Target: HD/PDEase domain-containing protein from Bacteria candidate phyla.

Target sequence: MKSLNQVKKEQFQIQRAIRFLIDCCLNREGDQKIANPKPVVMHSLRIGFDLLKRGYVKDIVIGAILHDVEEDAGVSIKEIEKRFGKKVAKIVEAVSYDPNIADNKERYLDTYKRIVKAGRDAIIVSVADHIDNADYYKYIKSKLTKKEVYEMWRVFFKIVASKISDESIYQELKTKMKKL

Starting nanobody, numbered sequentially along the chain: QVQLQESGGGLVQAGGSLRLSCTTSGFLKRSSAISWFRQAPGEEREFVGAIIVRGTSADYADSVEGRFTISRDNAKNTFYLQMNSLKTEDTAVYYCARVYRAGWYYRDSNFVDVWGQGTQVTVSS

The predicted pose of the binder on its target:
Amino acid sequence: MKSLNQVKKEQFQIQRAIRFLIDCCLNREGDQKIANPKPVVMHSLRIGFDLLKRGYVKDIVIGAILHDVEEDAGVSIKEIEKRFGKKVAKIVEAVSYDPNIADNKERYLDTYKRIVKAGRDAIIVSVADHIDNADYYKYIKSKLTKKEVYEMWRVFFKIVASKISDESIYQELKTKMKKL
Amino acid sequence: QVQLQESGGGLVQAGGSLRLSCTTSGFLKRSSAISWFRQAPGEEREFVGAIIVRGTSADYADSVEGRFTISRDNAKNTFYLQMNSLKTEDTAVYYCARVYRAGWYYRDSNFVDVWGQGTQVTVSS
């Protein structure tokens, strides 16, 4: 059971992460016409709050909120570690794809391997990310791209399912898989 | 605000070469891609090729691979589409585009959030 002081500190730290996400991503994202059905700030807040409501610890919640700031805004892993600690930095590093891998399937497989190697917390964040992303695949126009994202989502499920079968978010992942 | 401006279009004989330029202004997110699309009269816009802004490799449509090359000049904020061995089928309006999130999406016009004005390429037999 968390003390009142612990609750206060954790809420404040999550608030700092939200401010940082907005400062890094919103001004640059919000300057364009509404063309993106999944804006980074909205996506990141949805997955962070889902994990918060499930009772996951602050480092996992903050990791989810900040999971795209390296890729999207160019924030270094060192900067993230300095502001939010090693656990958050490890999560963000693990979920960030390598842009120098040209083949899409190969790039995603590389990322999945790094997520699994980084461990439980990175897997939980990536599971929340995949659950949210799947709701937006219907907007993909390219038939080839749509086929590939569904295929790789199923590959992700296969890779992580046994590793988080005791986690509360696992049931939502399983439900999403059935509806995929 | 990101703005894109193409130049370099024109008339060229089949077998010839042409180089298109896409000059960018404003902030260009590292997670985005610069993509080239083309549109022939009466057709939908089709993907030609793309480069991830933070990456080093370009991807191409099968119809142009081996003939077209994307490069960049960071000092000039410019991306280039070098088109060699041109065919009459390459006749189209060519668009430079910013795709907000590169990932899987740089081939998909639904995910373009900034379009250039387009430049006409006409390949005569």

All structures and outcomes here are computed predictions; nothing was measured.

## Mutant 1

Should I worry that Y100->V and N110->E in the binder's CDR3 might wreck binding?

Prediction: No, they should enhance it, and this becomes the current lead. V100 gives up the tyrosine's contacts with target E29, N36 and V40. E110 loses a hydrogen bond to target Y139's backbone but stays against K141, whose positive charge may suit it. Neither swap can be credited alone.

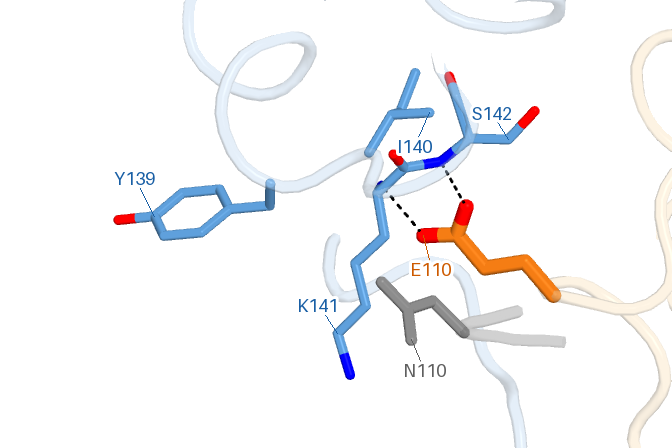
N110->E near target Y139 and K141, with the old side chain gray, the new orange and the target blue. Here and below, any dashes link polar atoms that lie close in one sampled model; the text goes by what most predictions agree on, which may be fewer bonds.

## Mutant 2

Do Y105->V and D108->S weaken binding?

Prediction: Yes, they do. These CDR3 positions rest against target I140 and S142 respectively, whereas the smaller replacements only graze the surface. Lost packing probably explains the decline.

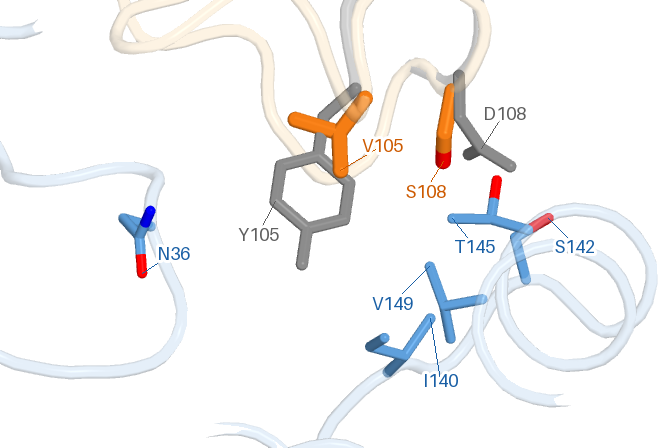
D108->S and Y105->V near target I140, S142 and T145.

## Mutant 3

Can E110->F be considered beneficial for engaging the target?

Prediction: No, it is detrimental. The ring still lies against target K141 but cannot complement its charge, suggesting that packing is only part of glutamate's contribution.

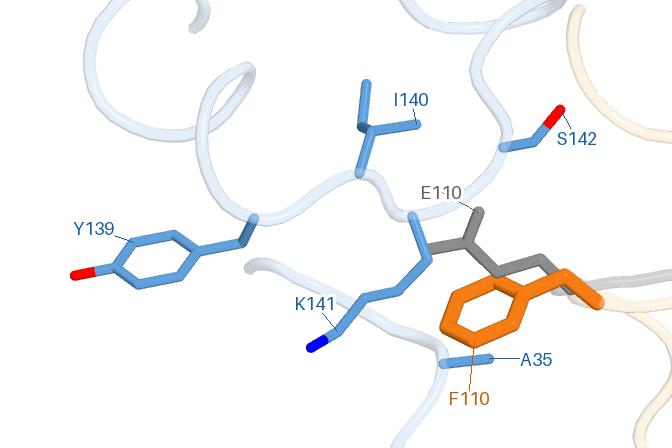
E110->F near target Y139, K141 and S142.

## Mutant 4

Do D108->H and D113->E leave binding intact?

Prediction: No, they impair it. In CDR3, H108 leaves target S142 for L144 and a hydrogen bond to T145, while the longer E113 settles against target G30 and K33. The added contacts do not explain the decline.

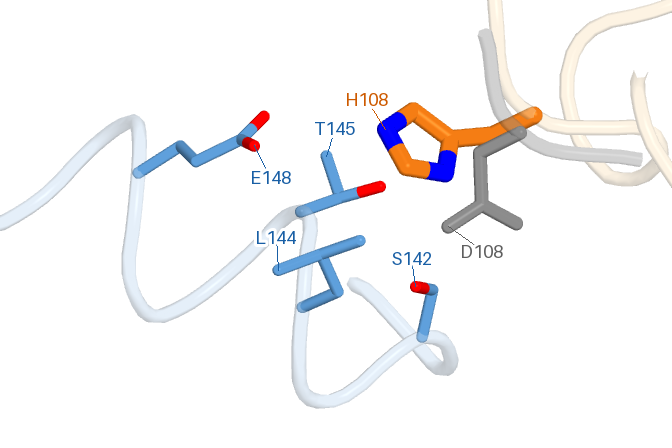
D108->H near target S142, L144 and T145.

## Mutant 5

Could R101->A and F111->Y give the binder a tighter hold?

Prediction: No, a looser one. Alanine removes CDR3's salt bridges to target D68 and D72 and its packing against V40. That loss plausibly dominates, although Y111 also trades target I140 for A35, P37 and a hydrogen bond to Y139's backbone.

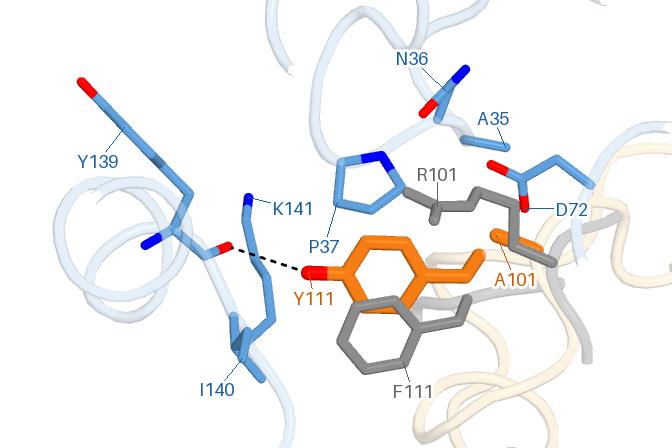
F111->Y and R101->A near target P37, D72 and Y139.

## Mutant 6

Should I worry that G55->D and D113->I might ruin binding?

Prediction: Yes, it should worsen sharply. G55 in CDR2 only brushes target P99 and N100, as D113 does target K33. The mutant cannot be placed reliably on the target, so contacts offer no explanation, though losing glycine might strain the loop.

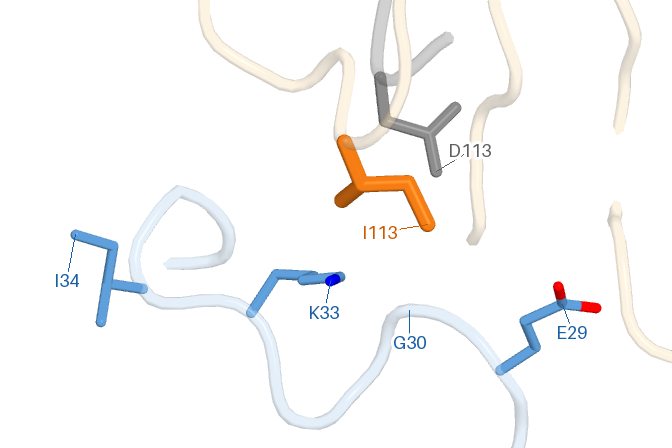
D113->I near target G30 and K33.

## Mutant 7

Do F27->Y and V100->Y weaken binding?

Prediction: No, they strengthen it, and both enter the current lead. Unlike valine, the restored Y100 reaches target N27 and hydrogen-bonds to it. Binder position 27, in CDR1, makes no lasting contact with either ring, but may still contribute.

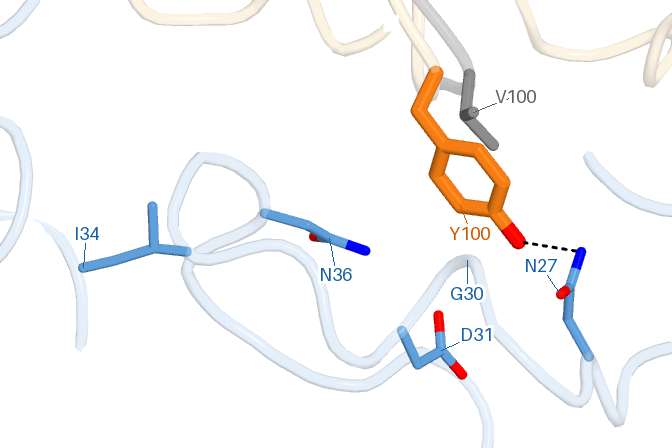
V100->Y near target N27, I34 and N36.

## Mutant 8

Does I52->L benefit engagement of the target?

Prediction: No, it is detrimental. This CDR2 residue keeps target P99 and adds target R107, but binder Y100 loses its packing against target N27. The different branching may subtly alter how the loops sit.

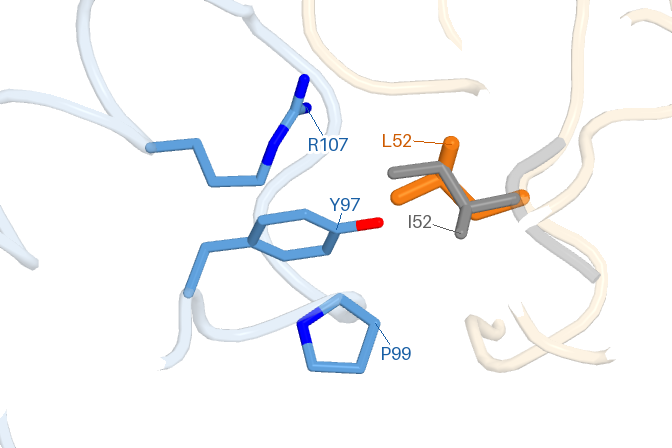
I52->L near target Y97, P99 and R107.

## Mutant 9

Do G103->S and Y106->N leave binding intact?

Prediction: Yes, essentially untouched, so the current lead stays. In CDR3, S103 keeps the backbone hydrogen bond to target R107 and adds a bond to Y108. N106 loses the tyrosine's bonds to target N104 and the A102 backbone. Gains and losses may cancel.

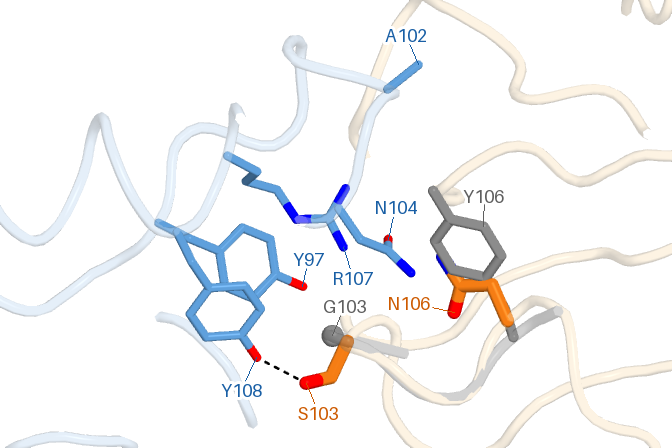
G103->S and Y106->N near target N104, R107 and Y108.

## Mutant 10

Could I52->G and E110->D tighten the binder's hold?

Prediction: No, it becomes far looser. Glycine gives up target P99, and nearby binder R54 loses both P99 and its salt bridge to target E70. Since D110 forms a salt bridge with target K141, disruption of CDR2 seems the likelier cause.

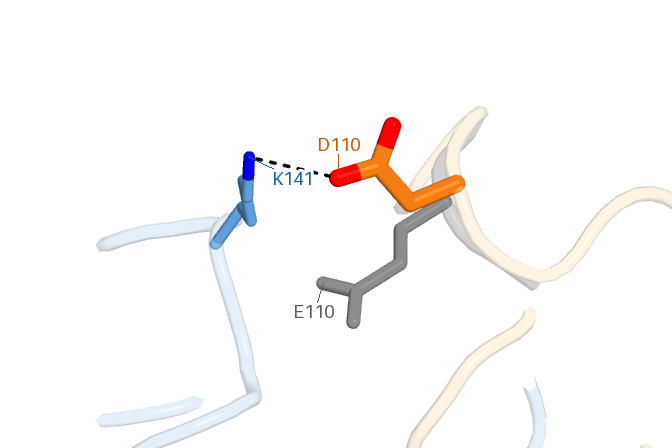
E110->D near target K141, with the old binder laid onto the new pose.

## Mutant 11

Should I worry that I52->F might wreck binding?

Prediction: No, it should enhance it, and F52 joins the current lead. The ring leaves target P99 and only skims N104 and R107. Elsewhere, binder R30 gains a salt bridge and a hydrogen bond with target E70, and binder Y100 exchanges target N27 for a hydrogen bond to D72. The benefit may therefore be indirect.

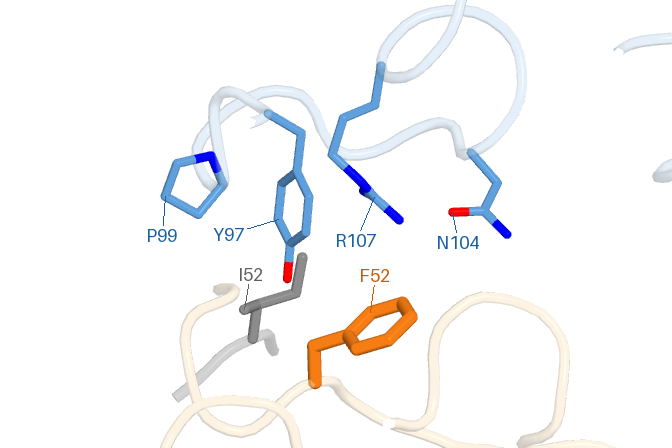
I52->F near target P99, N104 and R107.

## Mutant 12

Do R101->L and E110->I weaken binding?

Prediction: Yes, greatly. The salt bridges from R101 to target D68 and from E110 to target K141 both disappear. The hydrophobic replacements make only glancing contact and probably suit these charged patches poorly.

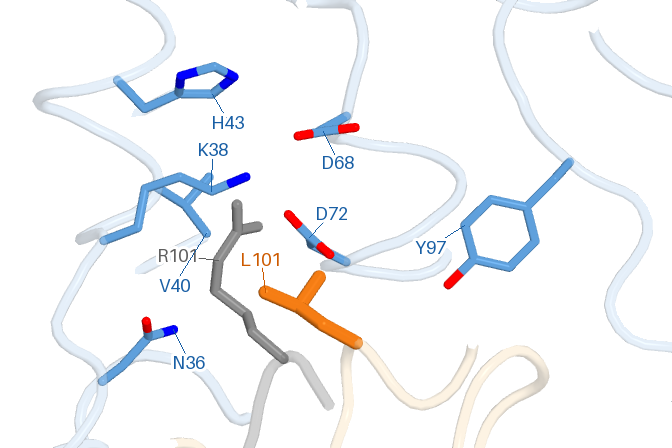
R101->L near target N36, V40 and D68.

## Mutant 13

Can Y100->A be regarded as beneficial for binding?

Prediction: No, it is inconsequential, and the current lead keeps tyrosine. Alanine loses the packing against target I34 and D72 and the hydrogen bond to D72. Binder K29 gains a salt bridge to that aspartate, which may compensate.

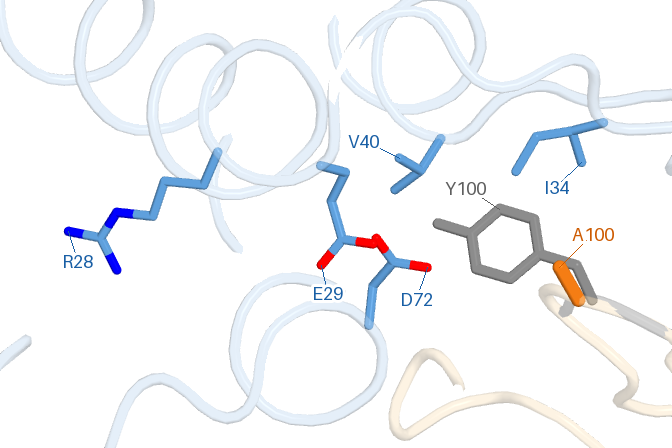
Y100->A near target I34 and D72.

## Mutant 14

Does W104->F leave binding intact?

Prediction: No, it impairs it severely. This CDR3 tryptophan nestles among target helix residues N104, Y108, E148, V149 and M152. The smaller ring no longer reaches M152, and binder R107 loses its hydrogen bond to target T145. The site appears to need tryptophan's full bulk.

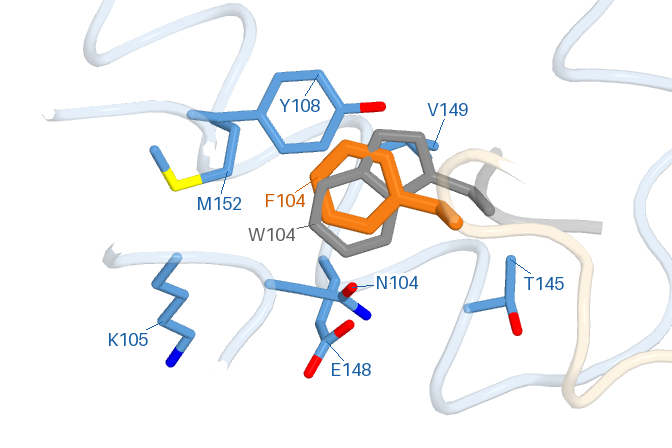
W104->F near target Y108, V149 and M152.

## Mutant 15

Could W104->N and R107->H give the binder a firmer grip?

Prediction: No, a much looser one, and the binder shifts position. Of tryptophan's target neighbours, the small, polar asparagine keeps only Y108. Histidine loses target L144 and T145 and replaces the E148 salt bridge with a hydrogen bond. Both swaps probably hurt.

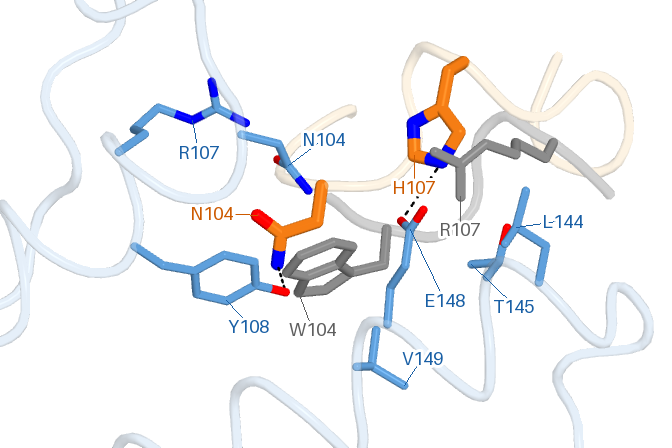
W104->N and R107->H near target Y108, T145 and E148.

## Mutant 16

Should I worry that R107->T might ruin binding?

Prediction: Yes, it should worsen sharply. The binder's arginine lies against target L144, hydrogen-bonds to T145 and forms a salt bridge with E148. With threonine, no dependable binding arrangement emerges. A short, neutral side chain presumably cannot supply the same reach or charge.

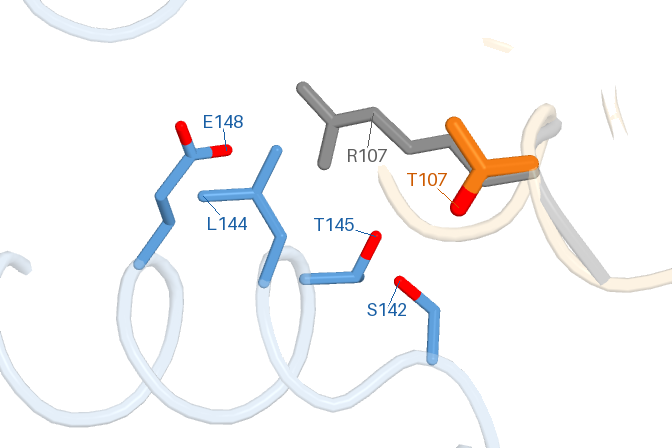
R107->T near target L144, T145 and E148, with the mutant laid onto the earlier design's pose.

## What does this target want from a binder?

The best design overall is mutant 11, which differs from the start by F27->Y, I52->F and N110->E and is predicted to bind far better.

Its sequence: QVQLQESGGGLVQAGGSLRLSCTTSGYLKRSSAISWFRQAPGEEREFVGAIFVRGTSADYADSVEGRFTISRDNAKNTFYLQMNSLKTEDTAVYYCARVYRAGWYYRDSEFVDVWGQGTQVTVSS

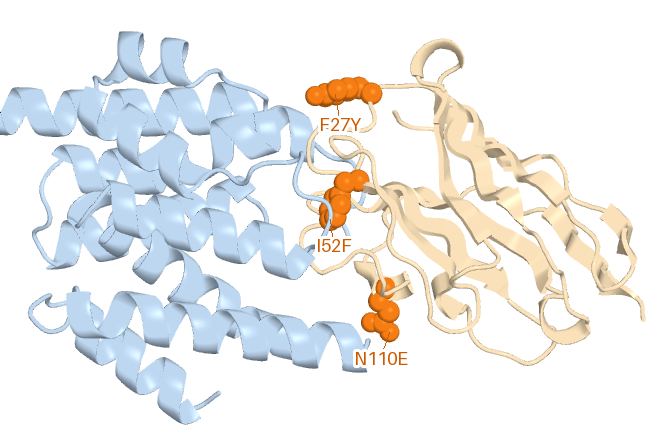
The whole final complex, with the target pale blue, the binder pale orange and side chains that differ from the start as orange spheres.

The predictions favor an interface carried by CDR3. The clearest needs are a bulky W104 between the target's helices and a long, positive binder R107 beside target E148. An acidic E110 suits target K141. Paired swaps suggest, less directly, keeping positive R101 for target D68, aromatic Y105 and F111 against target I140, and D108 beside target S142.

Outside CDR3, the predictions favor phenylalanine at binder position 52 over isoleucine, and isoleucine over leucine. Binder R30 and R54 pair with target E70, though neither is varied here. Binder position 100 is more forgiving and tolerates alanine.

The swaps to avoid are those that shrink binder W104 or R107, remove the charge at 101 or 110, or probably strip the side chain from 52. Combining G55->D with D113->I is also strongly disfavored, even though both positions hardly meet the target.